The target is bacterial 6,7-dimethyl-8-ribityllumazine synthase.

Target sequence: MLKASKIKTTTATGGRFAIVASTYNAKYVDAMLRAAQAELKKAKAESVEIIRVPGAYEIPVVATKLARTQLPSLSAIICLGVILRGATTHAEHIGSAVSNALMQIQLQHEIPVIHEVLLLENEQQAKERCLGKEFNRGTEAAQTALEMARVIQKLNLSGSL

Starting minibinder sequence: VTKEEIDALEAFLLKMRAILVAYLDFLDYVDYHGYDEDDEDMDEFLEVSKKIMDALYVAFLPLRKLYRRLKREANQ

Co-folded model of the target and the binder:
Amino acid sequence: MLKASKIKTTTATGGRFAIVASTYNAKYVDAMLRAAQAELKKAKAESVEIIRVPGAYEIPVVATKLARTQLPSLSAIICLGVILRGATTHAEHIGSAVSNALMQIQLQHEIPVIHEVLLLENEQQAKERCLGKEFNRGTEAAQTALEMARVIQKLNLSGSL
Amino acid sequence: VTKEEIDALEAFLLKMRAILVAYLDFLDYVDYHGYDEDDEDMDEFLEVSKKIMDALYVAFLPLRKLYRRLKREANQ
Repeated sequence: MLKASKIKTTTATGGRFAIVASTYNAKYVDAMLRAAQAELKKAKAESVEIIRVPGAYEIPVVATKLARTQLPSLSAIICLGVILRGATTHAEHIGSAVSNALMQIQLQHEIPVIHEVLLLENEQQAKERCLGKEFNRGTEAAQTALEMARVIQKLNLSGSL
Repeated sequence: VTKEEIDALEAFLLKMRAILVAYLDFLDYVDYHGYDEDDEDMDEFLEVSKKIMDALYVAFLPLRKLYRRLKREANQ
């Protein structure tokens, strides 16, 4: 009888991480934050710094400050937020602005910036994506951060001195 | 800084990189095969050896940047 393999986890030994998490929609964002912290701890991250901001729109300025000024450089930055779509298009404008800014920060500083600032239709979607034990976007964000940290580390060690 | 000192830094950086690459290869093996989370010996090894990244990798990048600058200036 074949023994089932354990689910693989990425070991992030020596990784330094930051999580920028909005306080708006705290029920859902805090659940993602706890899941991301748990996953980074399981992977033995060296440090995890948590910074809270009022809303999703405030995330990019903090992410770029961290990317530019942290010494030693962070292994990845995880961005967590929830934007619930209202009767207007402001939620889409905020979501688009954040997504564009986080991409620019990632490329400018060559630090992985994990984008889990969710633009959702309603609270049912937020419950499904943020509150599950096995299907949590915070867990997925941490797993992506760990994988990208390893990719960047390998690239930084390749080539000539 | 003398040319001989730059050469010594190069040799040191090559050895640091070799250790870091070997360690990342080991982590890839562990991630690919998995390990029993209740294995206290493996857990202790991973916990202790994480200091390789906390010290060597974090220092390697700025030291290589310094080396590259010194080597460039020595060639001018």

Every structure and effect on binding here is a computed prediction, presumably a fair guess but never measured.

In this binder, mutating arginine 68 to phenylalanine is predicted to leave binding about the same. Arg68, on the binder's second helix, hydrogen-bonds to the backbone of target Ser160 and Leu161. Phe68 still rests against that leucine but cannot form the hydrogen bonds, which suggests they contribute little. The starting design remains the incumbent.

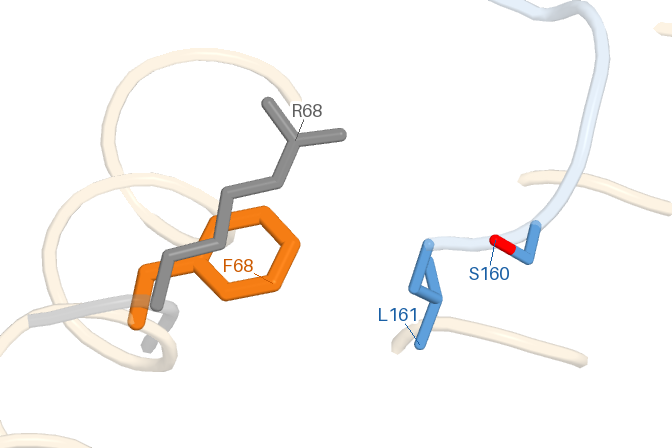
Arginine 68 to phenylalanine beside target Ser160 and Leu161, with the old side chain gray, the new one orange and target residues blue. Throughout, dashed lines are the polar contacts of just the one model drawn; some don't hold up in repeat predictions, and the text doesn't count them.

In the leucine 27 to serine mutant, the modelled interaction with the target is preserved. Leu27, on the binder's first helix, lies against target Arg150, and the serine hydrogen-bonds to it instead. A polar contact seems to make up for the lost nonpolar one, and the mutation is not kept.

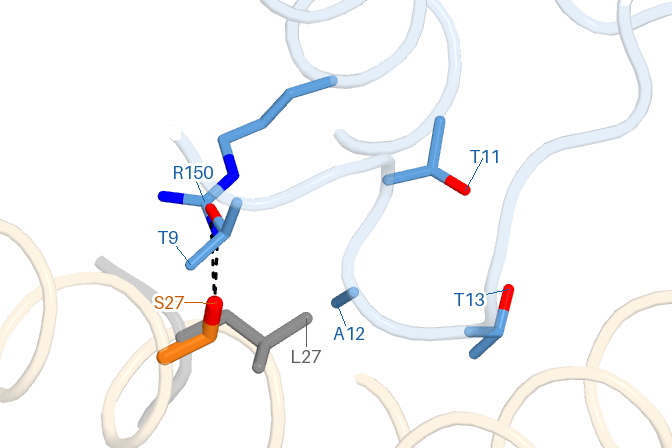
Leucine 27 to serine, with target Thr11, Thr13 and Arg150.

With valine 30 changed to isoleucine, the binder is expected to bind about as well as before. Either side chain at this first-helix position only grazes target Thr11, so the extra carbon finds nothing new to touch. The incumbent stands.

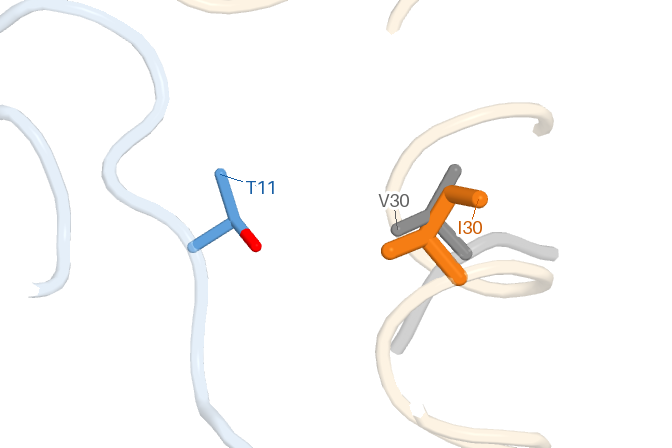
Valine 30 to isoleucine, with target Thr11.

Mutating arginine 17 to phenylalanine, aspartate 43 to methionine and arginine 64 to aspartate sharply reduces predicted binding. In the incumbent, Arg17 and Arg64 flank the target's C-terminal end, touching its Leu161 and hydrogen-bonding to the backbone of its Gly159 and Asn156, respectively. Binder Asp43 forms a salt bridge with target Lys44. The mutant cannot be placed reliably on the target, so its contacts are unknown and no single mutation can be blamed. All three are dropped.

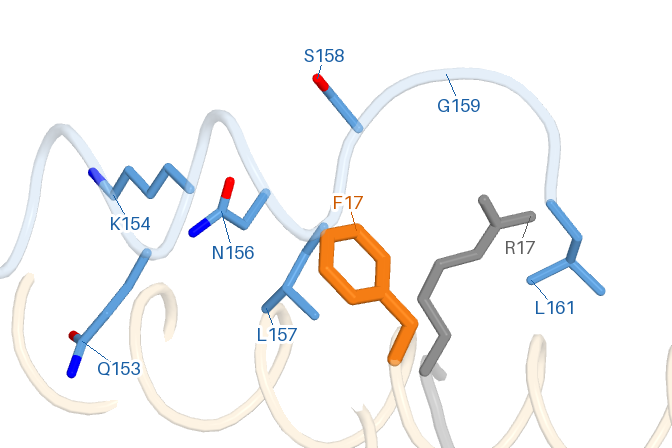
Arginine 17 to phenylalanine, overlaid on the incumbent's pose, with target Leu157, Gly159 and Leu161.

In the mutant combining leucine 20 to histidine, leucine 46 to isoleucine and lysine 50 to glycine, the computed interaction is greatly weakened. Binder His20 and Ile46 keep their predecessors' contacts with target Leu157 and Lys44. Binder Gly50, however, loses the lysine's salt bridge to target Glu46 and scarcely reaches target Thr13. Glycine may also loosen the second helix, and histidine is a more polar partner for a leucine, but these effects cannot be separated. The incumbent is unchanged.

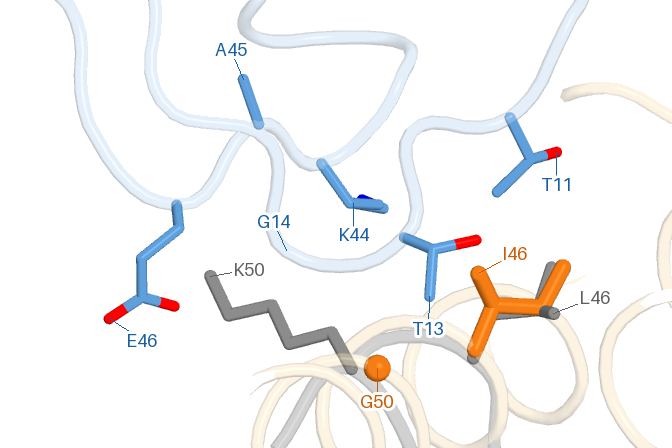
Lysine 50 to glycine and leucine 46 to isoleucine, with target Thr13, Lys44 and Glu46.

With leucine 24 to glutamine, aspartate 28 to serine and arginine 64 to glutamine in place, the binder is predicted to bind far worse. Binder Leu24 touches Gln153, Lys154 and Leu157 on the target's last helix, while Gln24 reaches only the leucine. Binder Ser28 gives up the aspartate's salt bridges to target Arg150 and Lys154, and binder Asp31 also loses its bridge to that arginine. Binder Gln64 lacks the arginine's hydrogen bond to the backbone of target Asn156. Lost charge pairing is a plausible cause, though it is not isolated here, and the mutant is set aside.

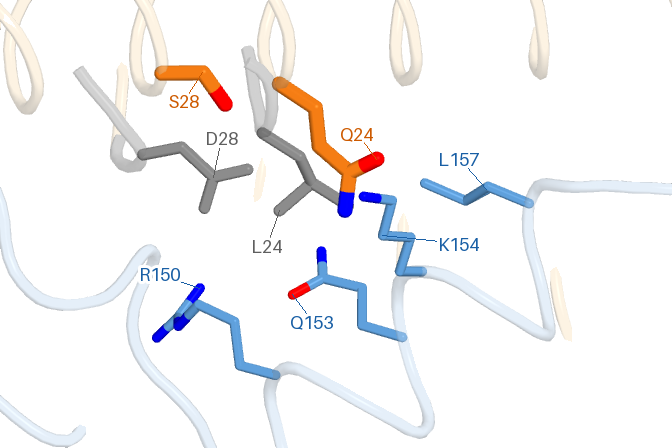
Leucine 24 to glutamine and aspartate 28 to serine, with target Arg150, Gln153, Lys154 and Leu157.

Changing aspartate 54 to glutamate does not appreciably alter predicted binding. Asp54, on the binder's second helix, sits close to the like-charged target Glu46. The longer glutamate instead meets target Gly14 and hydrogen-bonds to the backbone of target Gly15. The new contacts look favorable but bring no clear gain, perhaps because the negative charge remains. The incumbent keeps Asp54.

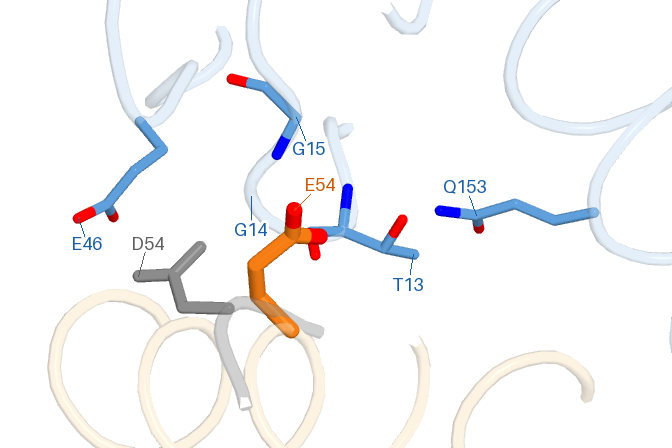
Aspartate 54 to glutamate, with target Gly14, Gly15 and Glu46.

In the mutant carrying leucine 20 to phenylalanine, leucine 27 to glutamate and aspartate 54 to lysine, the predicted interaction is much weaker. The original residues touch target Leu157, Arg150 and Glu46, respectively, but the mutant has no dependable bound arrangement to compare. The new charges look complementary to the target, so crowding by the larger ring at binder position 20 is one possibility, with no contacts to confirm it. None of these mutations carries forward.

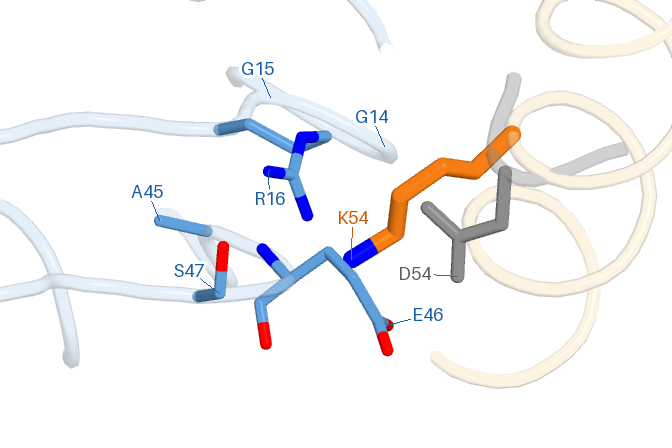
Aspartate 54 to lysine, overlaid on the incumbent's pose, with target Gly15, Arg16 and Glu46.

Given leucine 27 to glutamate, lysine 50 to tyrosine and tyrosine 67 to phenylalanine, the binder is expected to bind much the same. Binder Glu27 forms a salt bridge with target Arg150. Binder Tyr50 trades the bridge to target Glu46 for contact with target Thr13 and Gly14, including a hydrogen bond to the threonine's backbone. Binder Phe67 stays against target Leu161 without the hydroxyl. Gains and losses may cancel, and the incumbent stays.

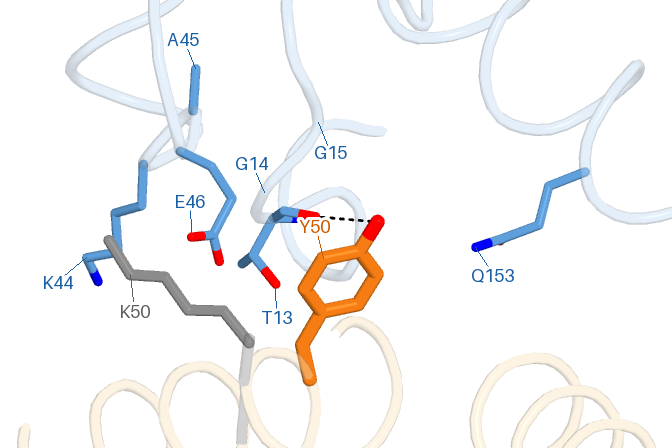
Lysine 50 to tyrosine, with target Thr13, Gly14 and Glu46.

In this binder, arginine 68 to glutamate has little effect on computed binding. Binder Glu68 loses the hydrogen bonds to the backbone of target Ser160 and Leu161 and only brushes the latter. Since both a ring and a reversed charge are tolerated, this position appears peripheral. The mutation is not adopted.

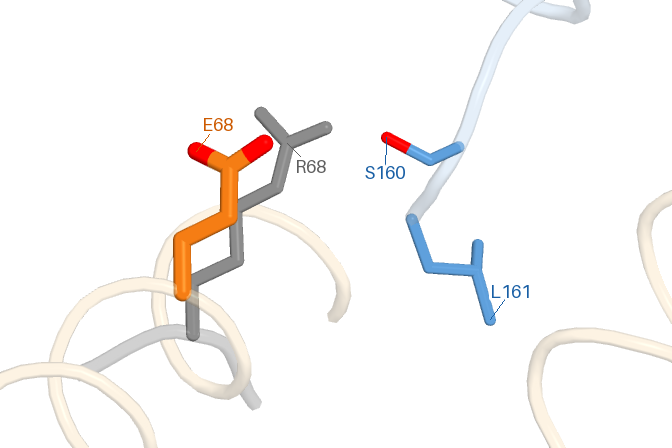
Arginine 68 to glutamate, with target Ser160 and Leu161.

In the glutamate 37 to asparagine mutant, the predicted interaction holds steady. Glu37, in the loop between the binder's helices, forms a salt bridge with target Lys42, whereas the neutral asparagine lies against target Ile7. The bridge is apparently either modest in value or offset by the new contact. The incumbent retains Glu37.

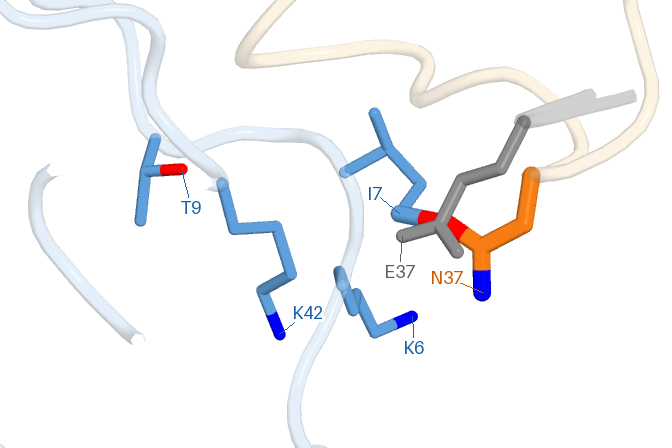
Glutamate 37 to asparagine, with target Ile7 and Lys42.

With glutamate 10 to lysine, leucine 14 to histidine and leucine 24 to alanine in place, modelled binding is about the same. On the binder's first helix, Lys10 skims target Leu161 as the glutamate does, and His14 keeps the leucine's contact with that residue. Binder Ala24 is too short to hold onto target Gln153, Lys154 or Leu157. The binder's Leu24 thus seems less important than its contacts imply, at least in this combination. The incumbent stands.

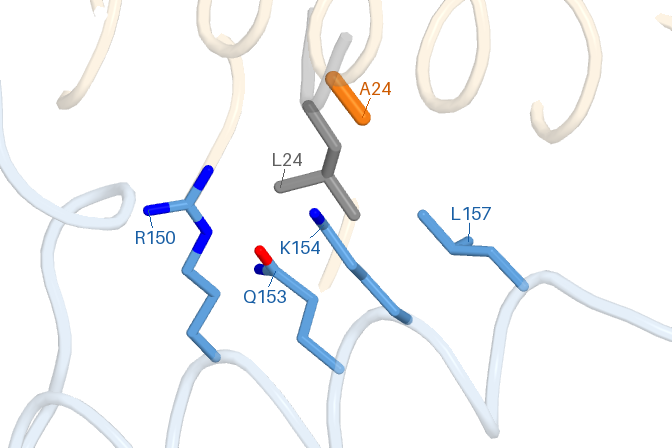
Leucine 24 to alanine, with target Gln153, Lys154 and Leu157.

Mutating aspartate 54 to tyrosine boosts predicted binding. The acid beside target Glu46 is gone, and the ring lies along target Thr13, Gly14 and Gly15, where the glycines leave the backbone open to a flat side chain. Nearby, binder Lys50 leaves target Thr13 and gains a hydrogen bond to the backbone of target Lys44, while binder Glu47 loses its salt bridge to that lysine. Glutamate at position 54 reaches the same glycines without benefit, so the gain probably comes from the aromatic surface, the removal of charge, or both. This mutant becomes the incumbent, and Tyr54 carries forward.

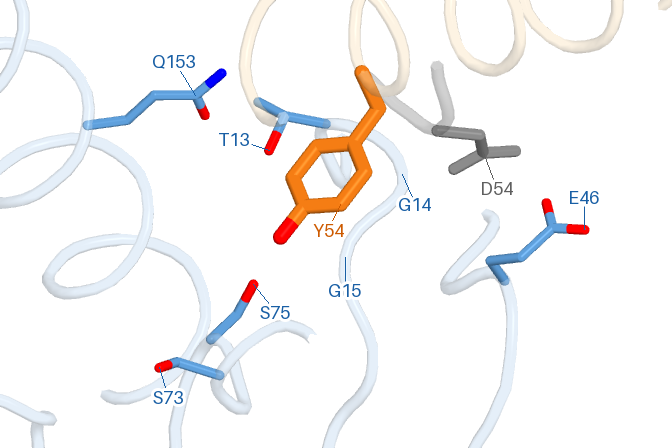
Aspartate 54 to tyrosine, with target Thr13, Gly14, Gly15 and Glu46.

In the mutant that adds glutamate 10 to leucine, aspartate 28 to tryptophan and tyrosine 57 to isoleucine, the modelled interaction is severely weakened. Binder Leu10 makes fuller contact with target Leu161. Binder Trp28 leans on target Arg150 but cannot replace the salt bridges to it and to target Lys154. Binder Tyr57 spans target Gln153, Asn156 and Leu157 and hydrogen-bonds to the asparagine, while Ile57 reaches only the glutamine. Either loss along this target helix could account for the result, and the mutations are discarded.

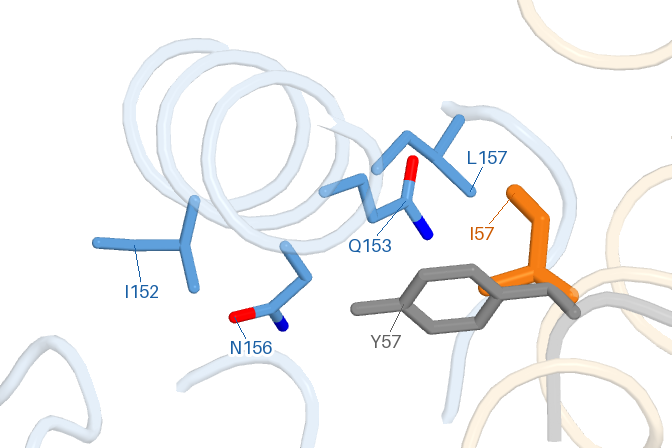
Tyrosine 57 to isoleucine, with target Gln153, Asn156 and Leu157.

With tyrosine 32 changed to glutamate, the binder is predicted to bind about as well as the incumbent. Tyr32, late in the binder's first helix, has no lasting contact with the target, and Glu32 comes only just within reach of target Lys8. The opposite charges form no salt bridge, and the incumbent is unchanged.

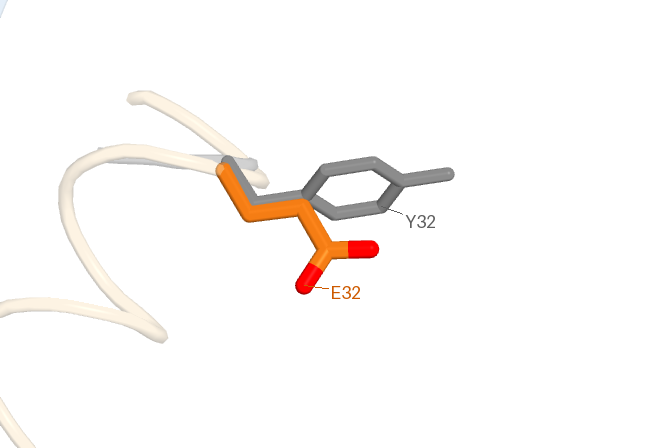
Tyrosine 32 to glutamate, with no target residue near enough to be shown.

Mutating aspartate 28 to isoleucine, arginine 64 to glutamate and tyrosine 67 to tryptophan greatly reduces computed binding. Binder Ile28 touches target Arg150, but the salt bridges to it and to target Lys154 are gone, and a new bridge from binder Asp25 to that lysine does not rescue the mutant. Binder Glu64 and Trp67 remain against target Leu161, though the hydrogen bond to the backbone of target Asn156 is lost. Removal of binder Asp28 again accompanies a large drop, and again other mutations come with it. The incumbent stays.

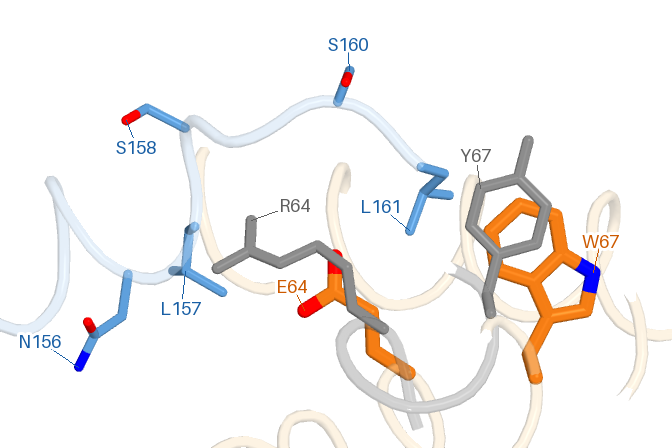
Arginine 64 to glutamate and tyrosine 67 to tryptophan, with target Asn156 and Leu161.

In the mutant combining tyrosine 32 to glutamate, histidine 33 to tyrosine and arginine 64 to glutamine, the predicted interaction is strengthened. Binder positions 32 and 33 have no stable target contact in the incumbent. Now Glu32 makes a backbone hydrogen bond with target Lys8, and Tyr33 lightly touches target Lys6. Binder Gln64 stays against target Leu161 without the hydrogen bond to target Asn156, and binder Leu46 gains contact with target Thr11. Closer engagement of the target's N-terminal stretch may explain the gain. Still, Glu32 alone is neutral and Gln64 also appears in a much poorer mutant, so the credit belongs to the combination, which becomes the incumbent.

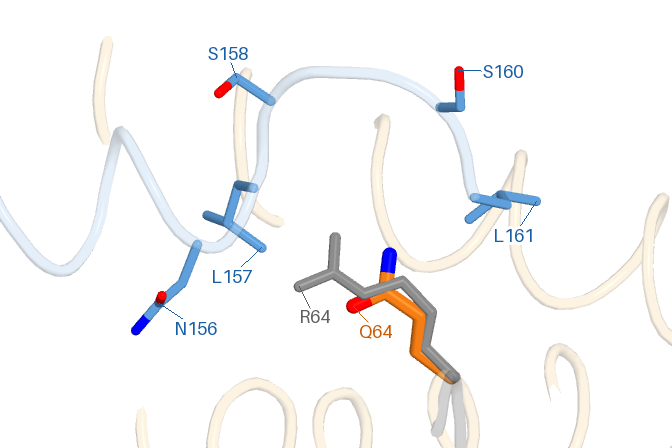
Arginine 64 to glutamine, with target Asn156, Ser160 and Leu161.

This incumbent is the best design overall and is predicted to bind far better than the start. It carries aspartate 54 to tyrosine, tyrosine 32 to glutamate, histidine 33 to tyrosine and arginine 64 to glutamine.

Final sequence: VTKEEIDALEAFLLKMRAILVAYLDFLDYVDEYGYDEDDEDMDEFLEVSKKIMYALYVAFLPLQKLYRRLKREANQ

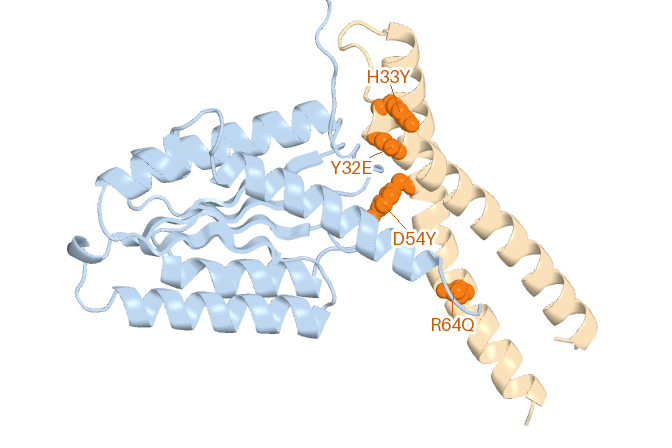
The final complex, with the target pale blue, the binder pale orange and the side chains that differ from the start as orange spheres.

For this target, the predictions favor a binder that surrounds target Leu157 and Leu161 with nonpolar surface, supplied here by Leu13, Leu14, Leu20, Phe60 and Tyr67. Binder Arg17 and Tyr57 add both contact and hydrogen bonds in that region. Acidic side chains at binder positions 28 and 31 suit the basic patch of target Arg150 and Lys154, and binder Lys50 pairs with target Glu46. The clearest single preference is for tyrosine over an acid at binder position 54, against target Thr13 to Gly15. The best model also holds the target's N-terminal stretch through backbone hydrogen bonds involving binder Glu32, Tyr35 and Glu37.

Binder positions 27, 30, 37 and 68 tolerate the single mutations tried, and position 64 does not require arginine. The predictions disfavor combinations that remove the charge of binder Asp28, replace its Arg17 or Leu20, shrink its Tyr57, or put glycine at position 50 or an acid at position 64. Each of these cautions rests on mutants with several changes, and the most consistent is to keep Asp28 facing the target's basic patch.